Interviewer: The target is the alpha subunit of prefoldin from Pneumocystis, part of a chaperone that passes unfolded proteins to the cytosolic chaperonin. The binder is a small protein of helices with one short strand.
Target sequence: MNQKEVNLTSLSIQQLDEIRKQIELELNHLTSSFTKLKQAQFKFQECKNAIYLLSKEEGENKEMLVPLTSSLYVSGILVSKPEKVMVDIGTGYYVEKTIEGAIKFYEERIKYLTTNLKDIEGYVNTKSSNLKVVIDIIQEKIKNSAISVD
Starting binder sequence: GPSKEEIAFLIAVFGNSLEPPDDEQKKKLRKQLPKYYIPESGEDLSDEEFEKLLERFKEILESLQ

Backbone model:
């Protein structure tokens, strides 16, 4: 056990409840962060999939209609298998990359997010285990208090 | 909803950004656009047409979340 560890069984129910609330607040923050990073990872995966699809597109260029108003469109041709694509490397700063370079960029971003998600998952598991211990001790103290005879 | 080709084109031209590009980045993107999209008229998109294309990209990218 760590040097900072307090013997939880010696604490009052009120002290344990404050610890429980603090752990729950930390878990809520970690879970929110996990969700946000997971959404970012999903977006990069979809970007990678789209660029990969472009690299495998066969055949003719495609017509695309851009609606400018409800009744006005600009017609044009989408170029099949472009040599390079634009990638926002952060904060709206665009660079041109080959298709292979863009896929590698997205893969590296996905890998980085996987590492961060794994770290958060570890913190969540530790905090959840600690929360369970605190809750179990609170319940036992309540049970012992309720069993007491007059 | 948007076709797979439309999504791929928009990602190829505009990347993964959720923030609107500033004027310098718009100029860069506009210069690169002919590599990916050739208007049937043969004329470059007007400023208004380009801005509408950016709005469509933003709509599609936001739908991925």
């Amino acid at each position: 056990m760590n040097q900072k560890e307090v013997n939880l069984t010696s604490l009052s129910i009120q002290q344990l409840d404050e610890i429980r609330k603090q752990i729950e607040l930390e878990l809520n923050h970690l879970t929110s962060s996990f969700t946000k990073l997971k959404q970012a990872q999903f977006k990069f995966q979809e970007c990678k999939n789209a660029i990969y699809l472009l690299s495998k597109e066969e055949g003719e260029n495609k017509e695309m209609l851009v609606p400018l108003t409800s009744s006005l469109y600009v017609s044009g041709i989408l170029v099949s298998k472009p040599e390079k694509v634009m990638v926002d490397i952060g904060t709206g700063y665009y660079v041109e990359k080959t298709i292979e370079g863009a896929i590698k960029f997205y893969e590296e971003r996905i890998k980085y997010l996987t590492t961060n998600l794994k770290d958060i998952e570890g913190y969540v598991n530790t905090k959840s285990s600690n929360l369970k211990v605190v809750i179990d001790i609170i319940q036992e103290k309540i049970k012992n208090s309720a069993i007491s005879v007059d | 909803g948007p076709s797979k080709e439309e999504i791929a084109f928009l990602i190829a031209v505009f990347g993964n950004s959720l923030e609107p590009p500033d004027d310098e980045q718009k100029k860069k993107l506009r210069k690169q656009l002919p590599k990916y999209y050739i208007p049937e008229s043969g004329e470059d998109l007007s400023d208004e047409e380009f801005e509408k294309l950016l709005e469509r990209f933003k709509e599609i990218l936001e739908s991925l979340q």
How does this starting design sit on the target?

Designer: The model can't place it with confidence, so I can't assign a contact to any of its residues. The poses and the outcomes of all the variants we discuss are computed: they are plausible estimates from a structure prediction model, and none has been measured.

Interviewer: The first variant makes three swaps in the binder: Ile11 to Asp in the first helix, Gln25 to Leu in the second, and Tyr37 to Phe in the strand. What do the old residues touch?

Designer: That is unknown, since the parent sequence has no reliable pose. The variant ranks worse, so the parent sequence stays. It has no dependable pose either, so contacts can't explain the result. One suspicion is Asp11, which puts a charge where an oily side chain was, but the three swaps can't be separated here.

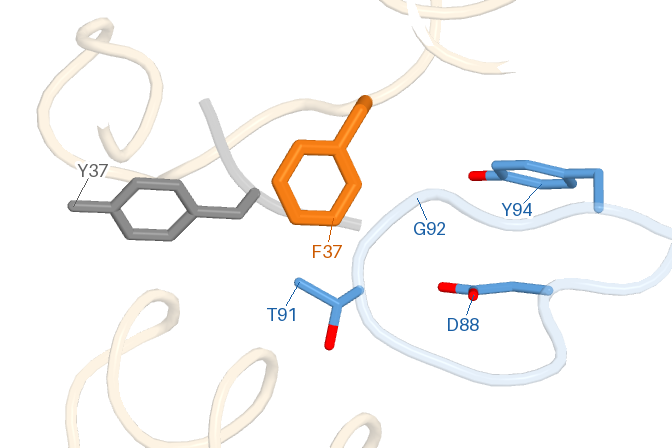
Tyr37 to Phe, with the old binder laid onto the new pose: old side chain gray, new one orange, and the target's Asp88, Thr91, Gly92 and Tyr94 blue. Dashes in these pictures mark polar contacts in a single prediction; the text follows the consensus of the predictions, so the two can differ.

Interviewer: Next, a single swap near the end of the second helix: Lys35 to Pro.

Designer: Lys35 also has no assignable contact at this stage. The calculation disfavors the swap, and the parent sequence is kept. Proline stiffens the backbone and removes a positive charge, and either might matter, but there is no trusted pose to show which.

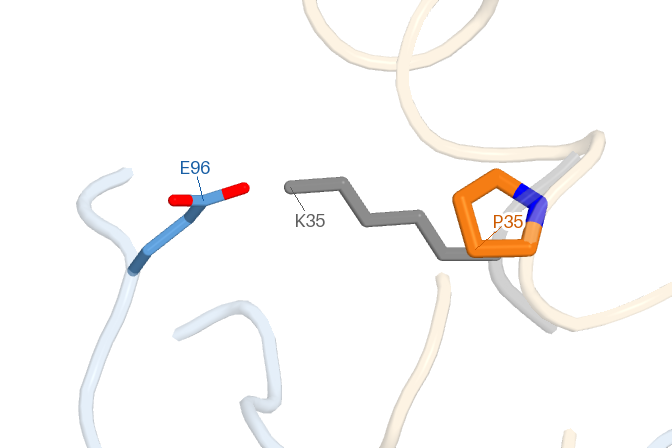
Lys35 to Pro, with the target's Glu96.

Interviewer: Then four together: Phe14 to Gly in the first helix, Asn16 to Leu in the loop after it, and Tyr37 to Thr and Pro39 to Ser in the strand.

Designer: Again, the old contacts are unresolved. This variant underperforms the parent sequence in silico and is dropped. The new placement is just as uncertain. Two aromatic side chains disappear at once, which may cost oily surface, though no single swap can be blamed.

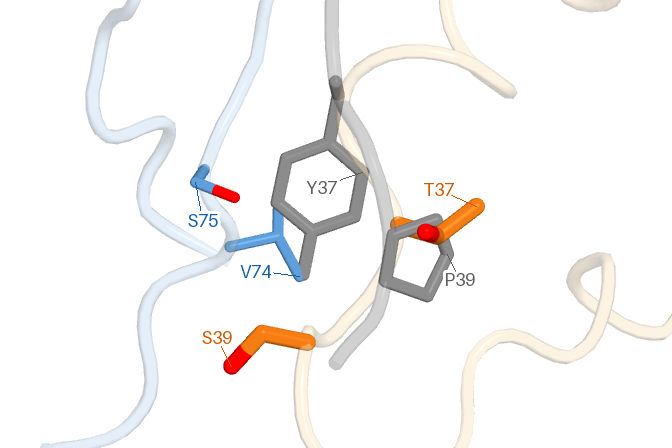
Tyr37 to Thr and Pro39 to Ser, with the old binder laid onto the new pose and the target's Val74 and Ser75.

Interviewer: What about Phe14 to Leu, with Lys52 to His and Arg56 to Leu in the third helix?

Designer: No contacts are known for the old residues. The ranking barely moves, so the parent sequence stands. Without a confident pose, I can't say whether the swaps do nothing or cancel out.

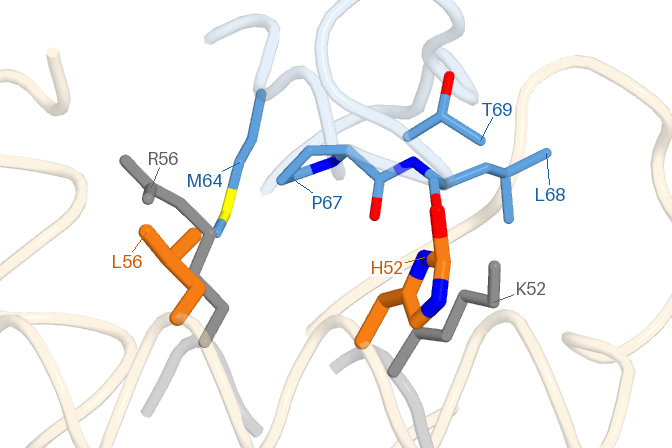
Lys52 to His and Arg56 to Leu, with the target's Met64, Pro67, Leu68 and Thr69.

Interviewer: And Gln32 to Arg alone, in the second helix?

Designer: Gln32 has no resolved partner. The variant ranks level with the parent sequence, which is retained. Arg32 adds a positive charge, but the model doesn't show where it lands.

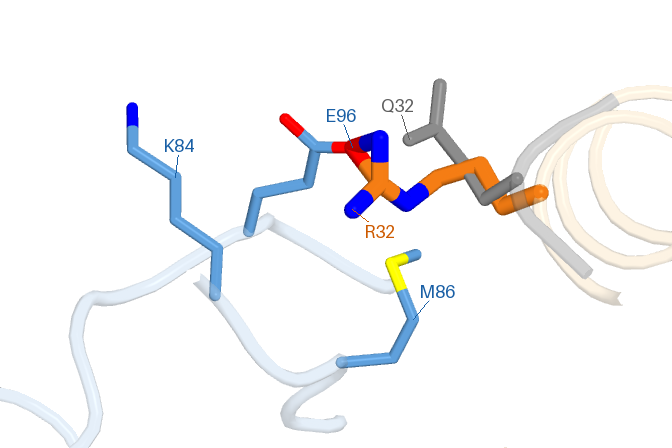
Gln32 to Arg, with the target's Lys84, Met86 and Glu96.

Interviewer: Now Tyr37 to Phe returns, this time by itself.

Designer: Tyr37 still has no assigned contact. The modelled interface improves, and this variant becomes the new parent sequence. The pose can now be read: Phe37 lies against the target's Val66, Val74, Ser75, Gly76 and Ile77. Phenylalanine lacks tyrosine's hydroxyl, which probably suits such an oily patch. It also means that the first variant's poor ranking more likely came from Asp11 or Leu25.

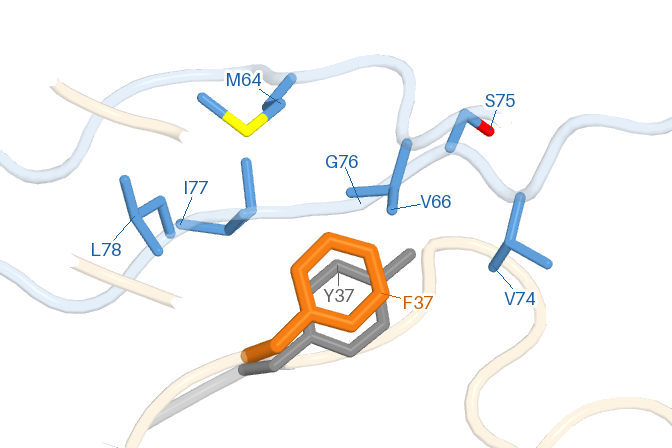
Tyr37 to Phe, with the target's Met64, Val66, Val74, Ser75, Gly76, Ile77 and Leu78.

Interviewer: The next variant swaps Leu29 to Val, Phe37 to Val and Leu64 to Tyr.

Designer: In the parent sequence, Leu29 rests on the target's Met86 and Tyr94, Phe37 fills the patch just described, and Leu64 lightly meets Phe42 and Glu46. The variant ranks far worse and is rejected. The confident pose is gone, so there are no new contacts to compare. Val37 is smaller and has no ring, so it may fill the patch poorly, but three swaps share the result.

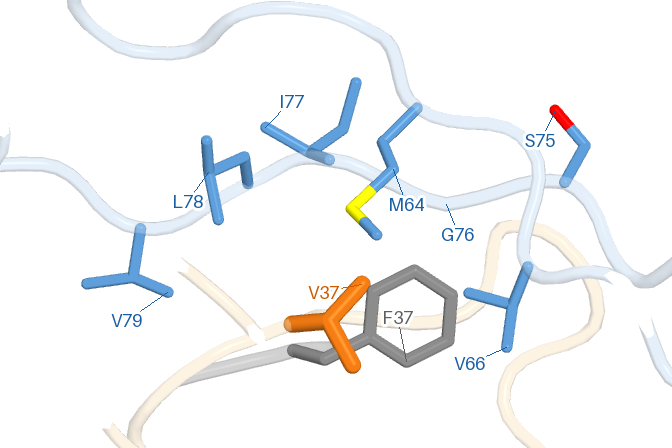
Phe37 to Val, with the target's Met64, Val66, Ser75, Gly76, Ile77, Leu78 and Val79.

Interviewer: Then Glu6 to Pro and Phe9 to Ala in the first helix, Leu29 to Phe in the second, and Pro39 to Gly in the strand.

Designer: Glu6 lies along the target's Met64 and Pro67, Phe9 against Leu78, and Leu29 on Met86 and Tyr94. Pro39 makes only light contact with Val74, Ser75 and Gly76. The calculation strongly disfavors this variant, so the parent sequence remains. The pose is lost again. A proline within a helix and the loss of Phe9's ring are both plausible causes, and the data can't divide the blame.

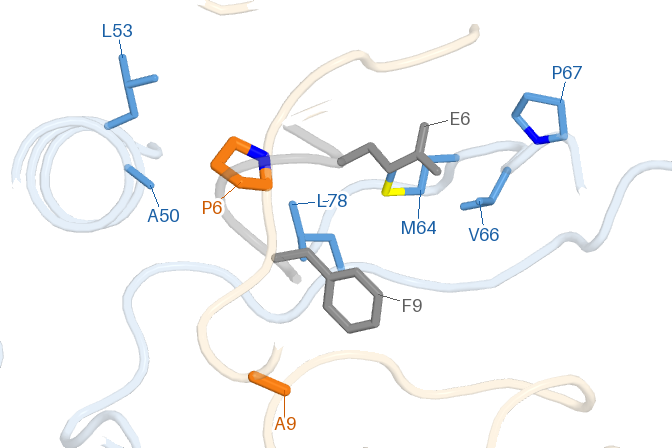
Glu6 to Pro and Phe9 to Ala, with the target's Ala50, Leu53, Met64, Val66, Pro67 and Leu78.

Interviewer: Tyr36 to Pro is a single swap, where the second helix meets the strand. What does Tyr36 do?

Designer: It pairs backbone to backbone with the target's Val79, its side chain hydrogen-bonds to the backbone of Lys84, and it packs against Pro82, Lys84 and Val85. Swapping it makes the modelled interface deteriorate severely, and the parent sequence is kept. No reliable pose survives. Proline can't easily replace that backbone pairing, which is a likely reason.

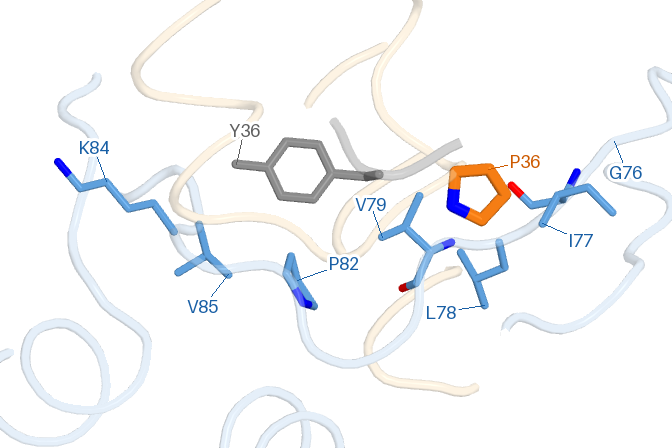
Tyr36 to Pro, with the variant laid onto the earlier design's pose and the target's Gly76, Ile77, Leu78, Val79, Pro82, Lys84 and Val85.

Interviewer: Next come Phe9 to Ile, Lys35 to Tyr and Arg56 to Met.

Designer: Phe9 touches the target's Leu78, Lys35 forms a salt bridge with Glu96, and Arg56 lies on Pro67. Together the swaps rank far below the parent sequence, which stays. The new pose can't be trusted. Losing the charge opposite Glu96 may contribute, but nothing isolates it here.

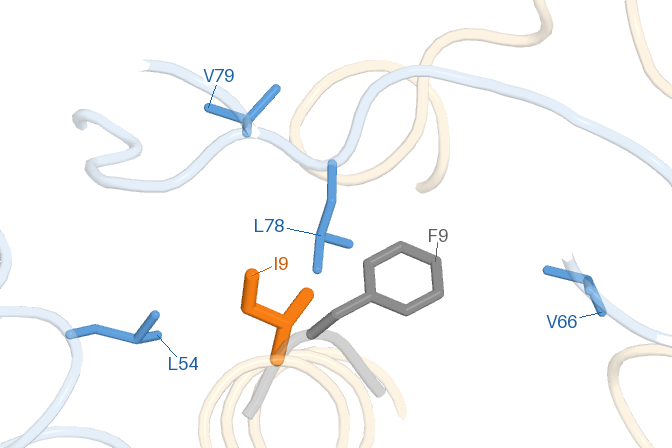
Phe9 to Ile, with the target's Leu54, Val66, Leu78 and Val79.

Interviewer: Lys52 to Leu, alone, in the third helix?

Designer: Lys52 packs along the target's Thr69 and Leu72. The swap is favored by the calculation and carried forward into the parent sequence. Leu52 keeps Thr69 and trades Leu72 for Leu68. An oily side chain probably suits Leu68 better than a charged one.

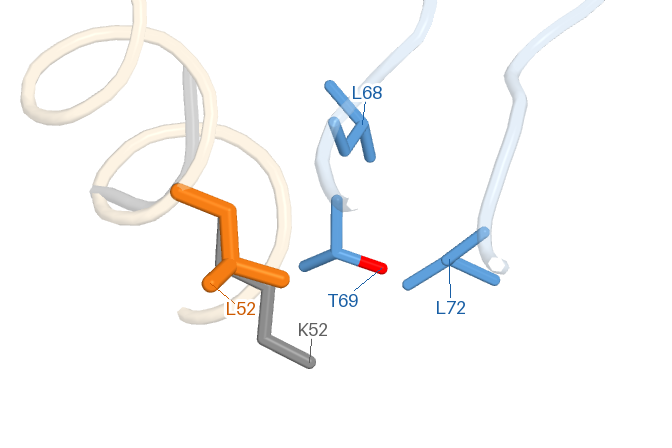
Lys52 to Leu, with the target's Leu68, Thr69 and Leu72.

Interviewer: Then Ile11 to Met, also alone.

Designer: Ile11 nestles against the target's Cys47, Ala50 and Ile51. The swap is expected to reduce affinity, so Ile11 is retained. Met11 still reaches Cys47 and Ala50 but exchanges oily Ile51 for charged Glu46, a poorer partner for a nonpolar side chain, which may be why.

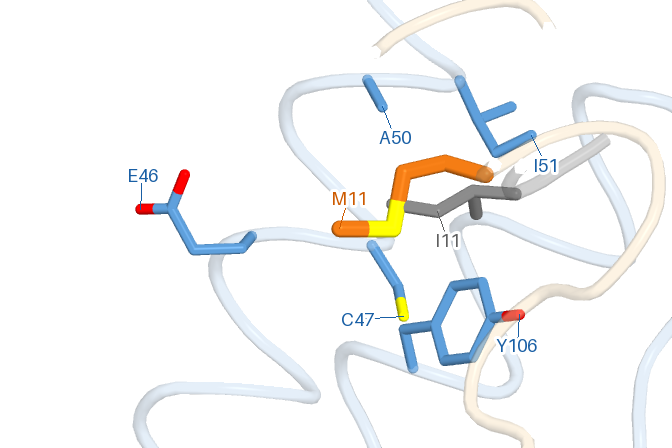
Ile11 to Met, with the target's Glu46, Cys47, Ala50, Ile51 and Tyr106.

Interviewer: Lys35 comes up again, now to Met.

Designer: Lys35 holds its salt bridge to the target's Glu96. The variant ranks worse, and the parent sequence is unchanged. Met35 has only glancing contact with Val79, Pro82 and Lys84. The likely loss is the charge pairing, which methionine can't make.

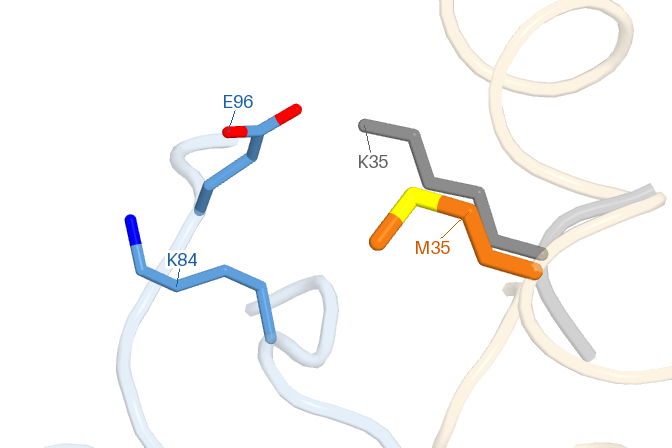
Lys35 to Met, with the target's Lys84 and Glu96.

Interviewer: Four more at once: Leu29 to Thr and Gln32 to Ile in the second helix, Glu40 to Met in the loop after the strand, and Leu61 to Phe in the third helix.

Designer: Leu29 covers the target's Met86 and Tyr94, and Gln32 covers Met86 and Glu96. Glu40 pairs with Ser75 through both backbone and side chain, and Leu61 meets Lys43. In silico the variant neither gains nor loses noticeably, so the parent sequence stays. Thr29 finds no steady partner, and Ile32 keeps only Met86. Met40 keeps the backbone pairing and adds Glu63, Gly76 and Ile77, while Phe61 adds Cys47. Gains and losses may simply offset each other.

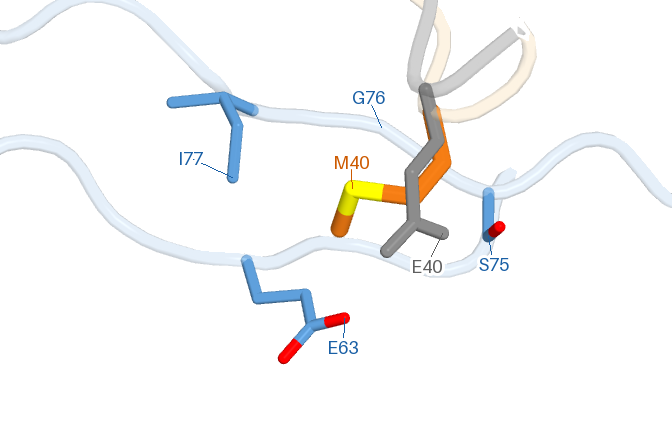
Glu40 to Met, with the target's Glu63, Ser75, Gly76 and Ile77.

Interviewer: Now Phe37 to Ala, Glu49 to Lys and Leu52 to Arg.

Designer: Phe37 packs among the target's Val66, Val74, Gly76, Ile77 and Leu78. Glu49 leans on Leu68, and Leu52 on Leu68 and Thr69. The variant underperforms by a wide margin and is discarded, with its confident pose gone. Two oily side chains are cut back or replaced by charge, which could well hurt, though their shares are unknown.

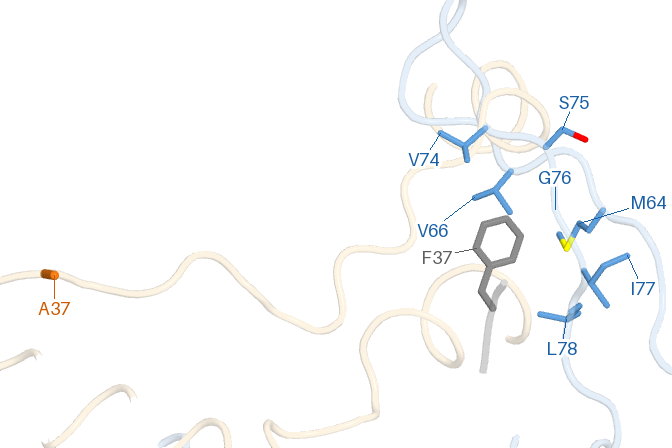
Phe37 to Ala, with the variant laid onto the earlier design's pose and the target's Met64, Val66, Val74, Ser75, Gly76, Ile77 and Leu78.

Interviewer: What of Asn16 to Phe, Leu52 to Glu and Arg56 to Phe?

Designer: Asn16 packs on the target's Phe44, Asp88 and Tyr106, and its side chain hydrogen-bonds to the backbone of Asp88. Leu52 covers Leu68 and Thr69. Arg56 packs on Pro67 and hydrogen-bonds to its backbone. The calculation puts this variant far behind, and the parent sequence holds. Phe16 only skims Lys43 and Asp88, Glu52 keeps just Leu68, and Phe56 gains Val66 beside Pro67. Phenylalanine can't replace the side-chain hydrogen bonds of Asn16 or Arg56, a probable part of the loss.

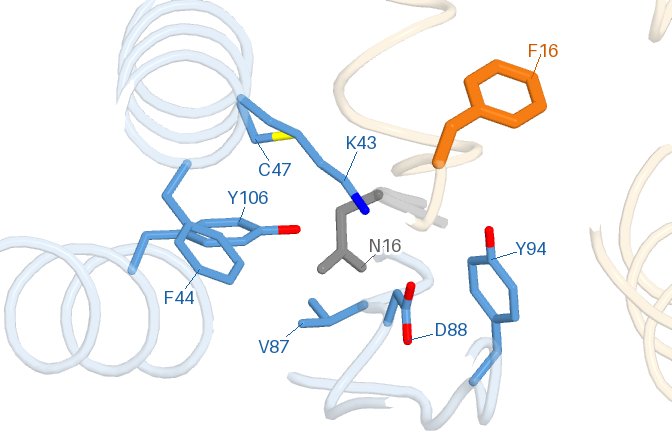
Asn16 to Phe, with the target's Lys43, Phe44, Cys47, Val87, Asp88, Tyr94 and Tyr106.

Interviewer: Next, Glu6 to Ala, Gln25 to Leu, Gln32 to Arg and Ile38 to Lys.

Designer: Glu6 packs on the target's Met64 and Pro67. Gln25 packs on Gly92 and Tyr94 and hydrogen-bonds to the backbone of Tyr94. Gln32 covers Met86 and Glu96, while Ile38 pairs with the backbone of Ile77 and packs on Val79. The variant outperforms the parent sequence and replaces it. Ala6 keeps Met64, Leu25 keeps Tyr94, and Lys38 keeps both its contacts. Arg32 stays on Met86, hydrogen-bonds to the backbone of Lys84 and forms a salt bridge with Glu96. That opposite charge is an attractive explanation, but the four swaps arrive together.

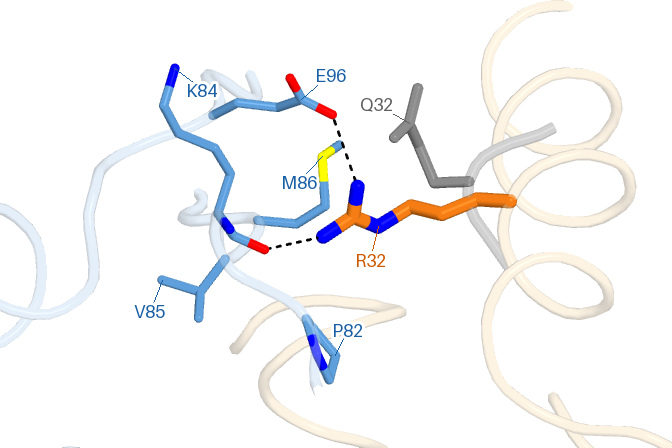
Gln32 to Arg, with the target's Pro82, Lys84, Val85, Met86 and Glu96.

Interviewer: And Glu5 to Leu in the first helix, with Leu29 to Phe and Leu33 to Phe in the second?

Designer: Glu5 sits beside the target's Glu57, like charge near like. Leu29 packs on Met86, and Leu33 has no steady partner. The trio is expected to enhance affinity and is carried forward. Leu5 touches Glu57 and Leu78, Phe29 stays on Met86, and Phe33 reaches Val66. Relieving the charge clash and adding oily surface may both help, but their effects aren't separated.

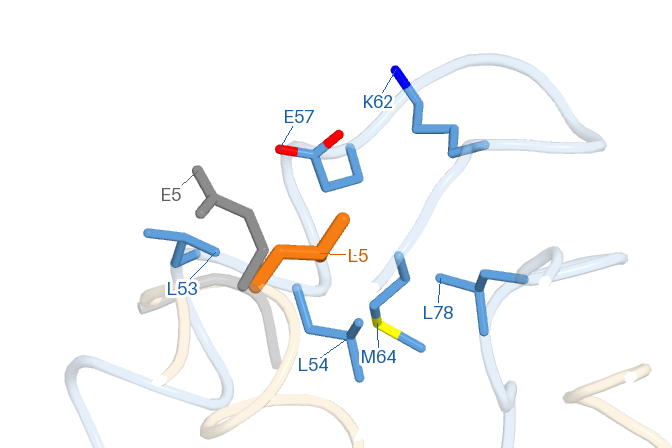
Glu5 to Leu, with the target's Leu53, Leu54, Glu57, Lys62, Met64 and Leu78.

Interviewer: So which sequence is best overall?

Designer: This last one. It ranks far better than the starting design, and its modelled interface is confident.
Final binder sequence: GPSKLAIAFLIAVFGNSLEPPDDELKKKFRKRFPKYFKPESGEDLSDEEFELLLERFKEILESLQ

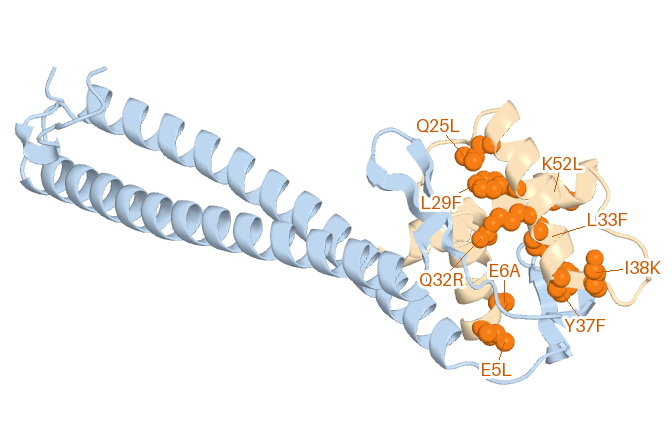
The whole final complex, target pale blue and binder pale orange, with the side chains that differ from the start as orange spheres.

Interviewer: What, then, does this target want from a binder?

Designer: The predictions favor an oily core. Position 37 wants phenylalanine against the target's Val66, Val74 and Ile77: it beats tyrosine on its own, and every variant with threonine, valine or alanine there loses, though always alongside other swaps. Position 52 favors leucine over lysine beside Leu68, and variants with arginine or glutamate there fall far behind, again in company. Position 11 favors isoleucine over methionine near Cys47 and Ile51. Phe9 looks worth keeping, with less certainty.

Around that core, polar groups need partners. Asn16 suits the backbone of Asp88, and Tyr36 holds the pairing with Val79. A positive charge suits Glu96: replacing Lys35 ranks worse each time, although in the final model it is Arg32 that makes the salt bridge. Arg32 alone changed little in the unplaced starting design, so its value depends on context or remains unproven. The same caution covers Leu5, Phe29 and Phe33, and Phe29 also appeared in a variant that ranked far worse.

What to avoid is proline at 35 or 36, shrinking Phe37, charge at 52, and probably a negative charge facing Glu57.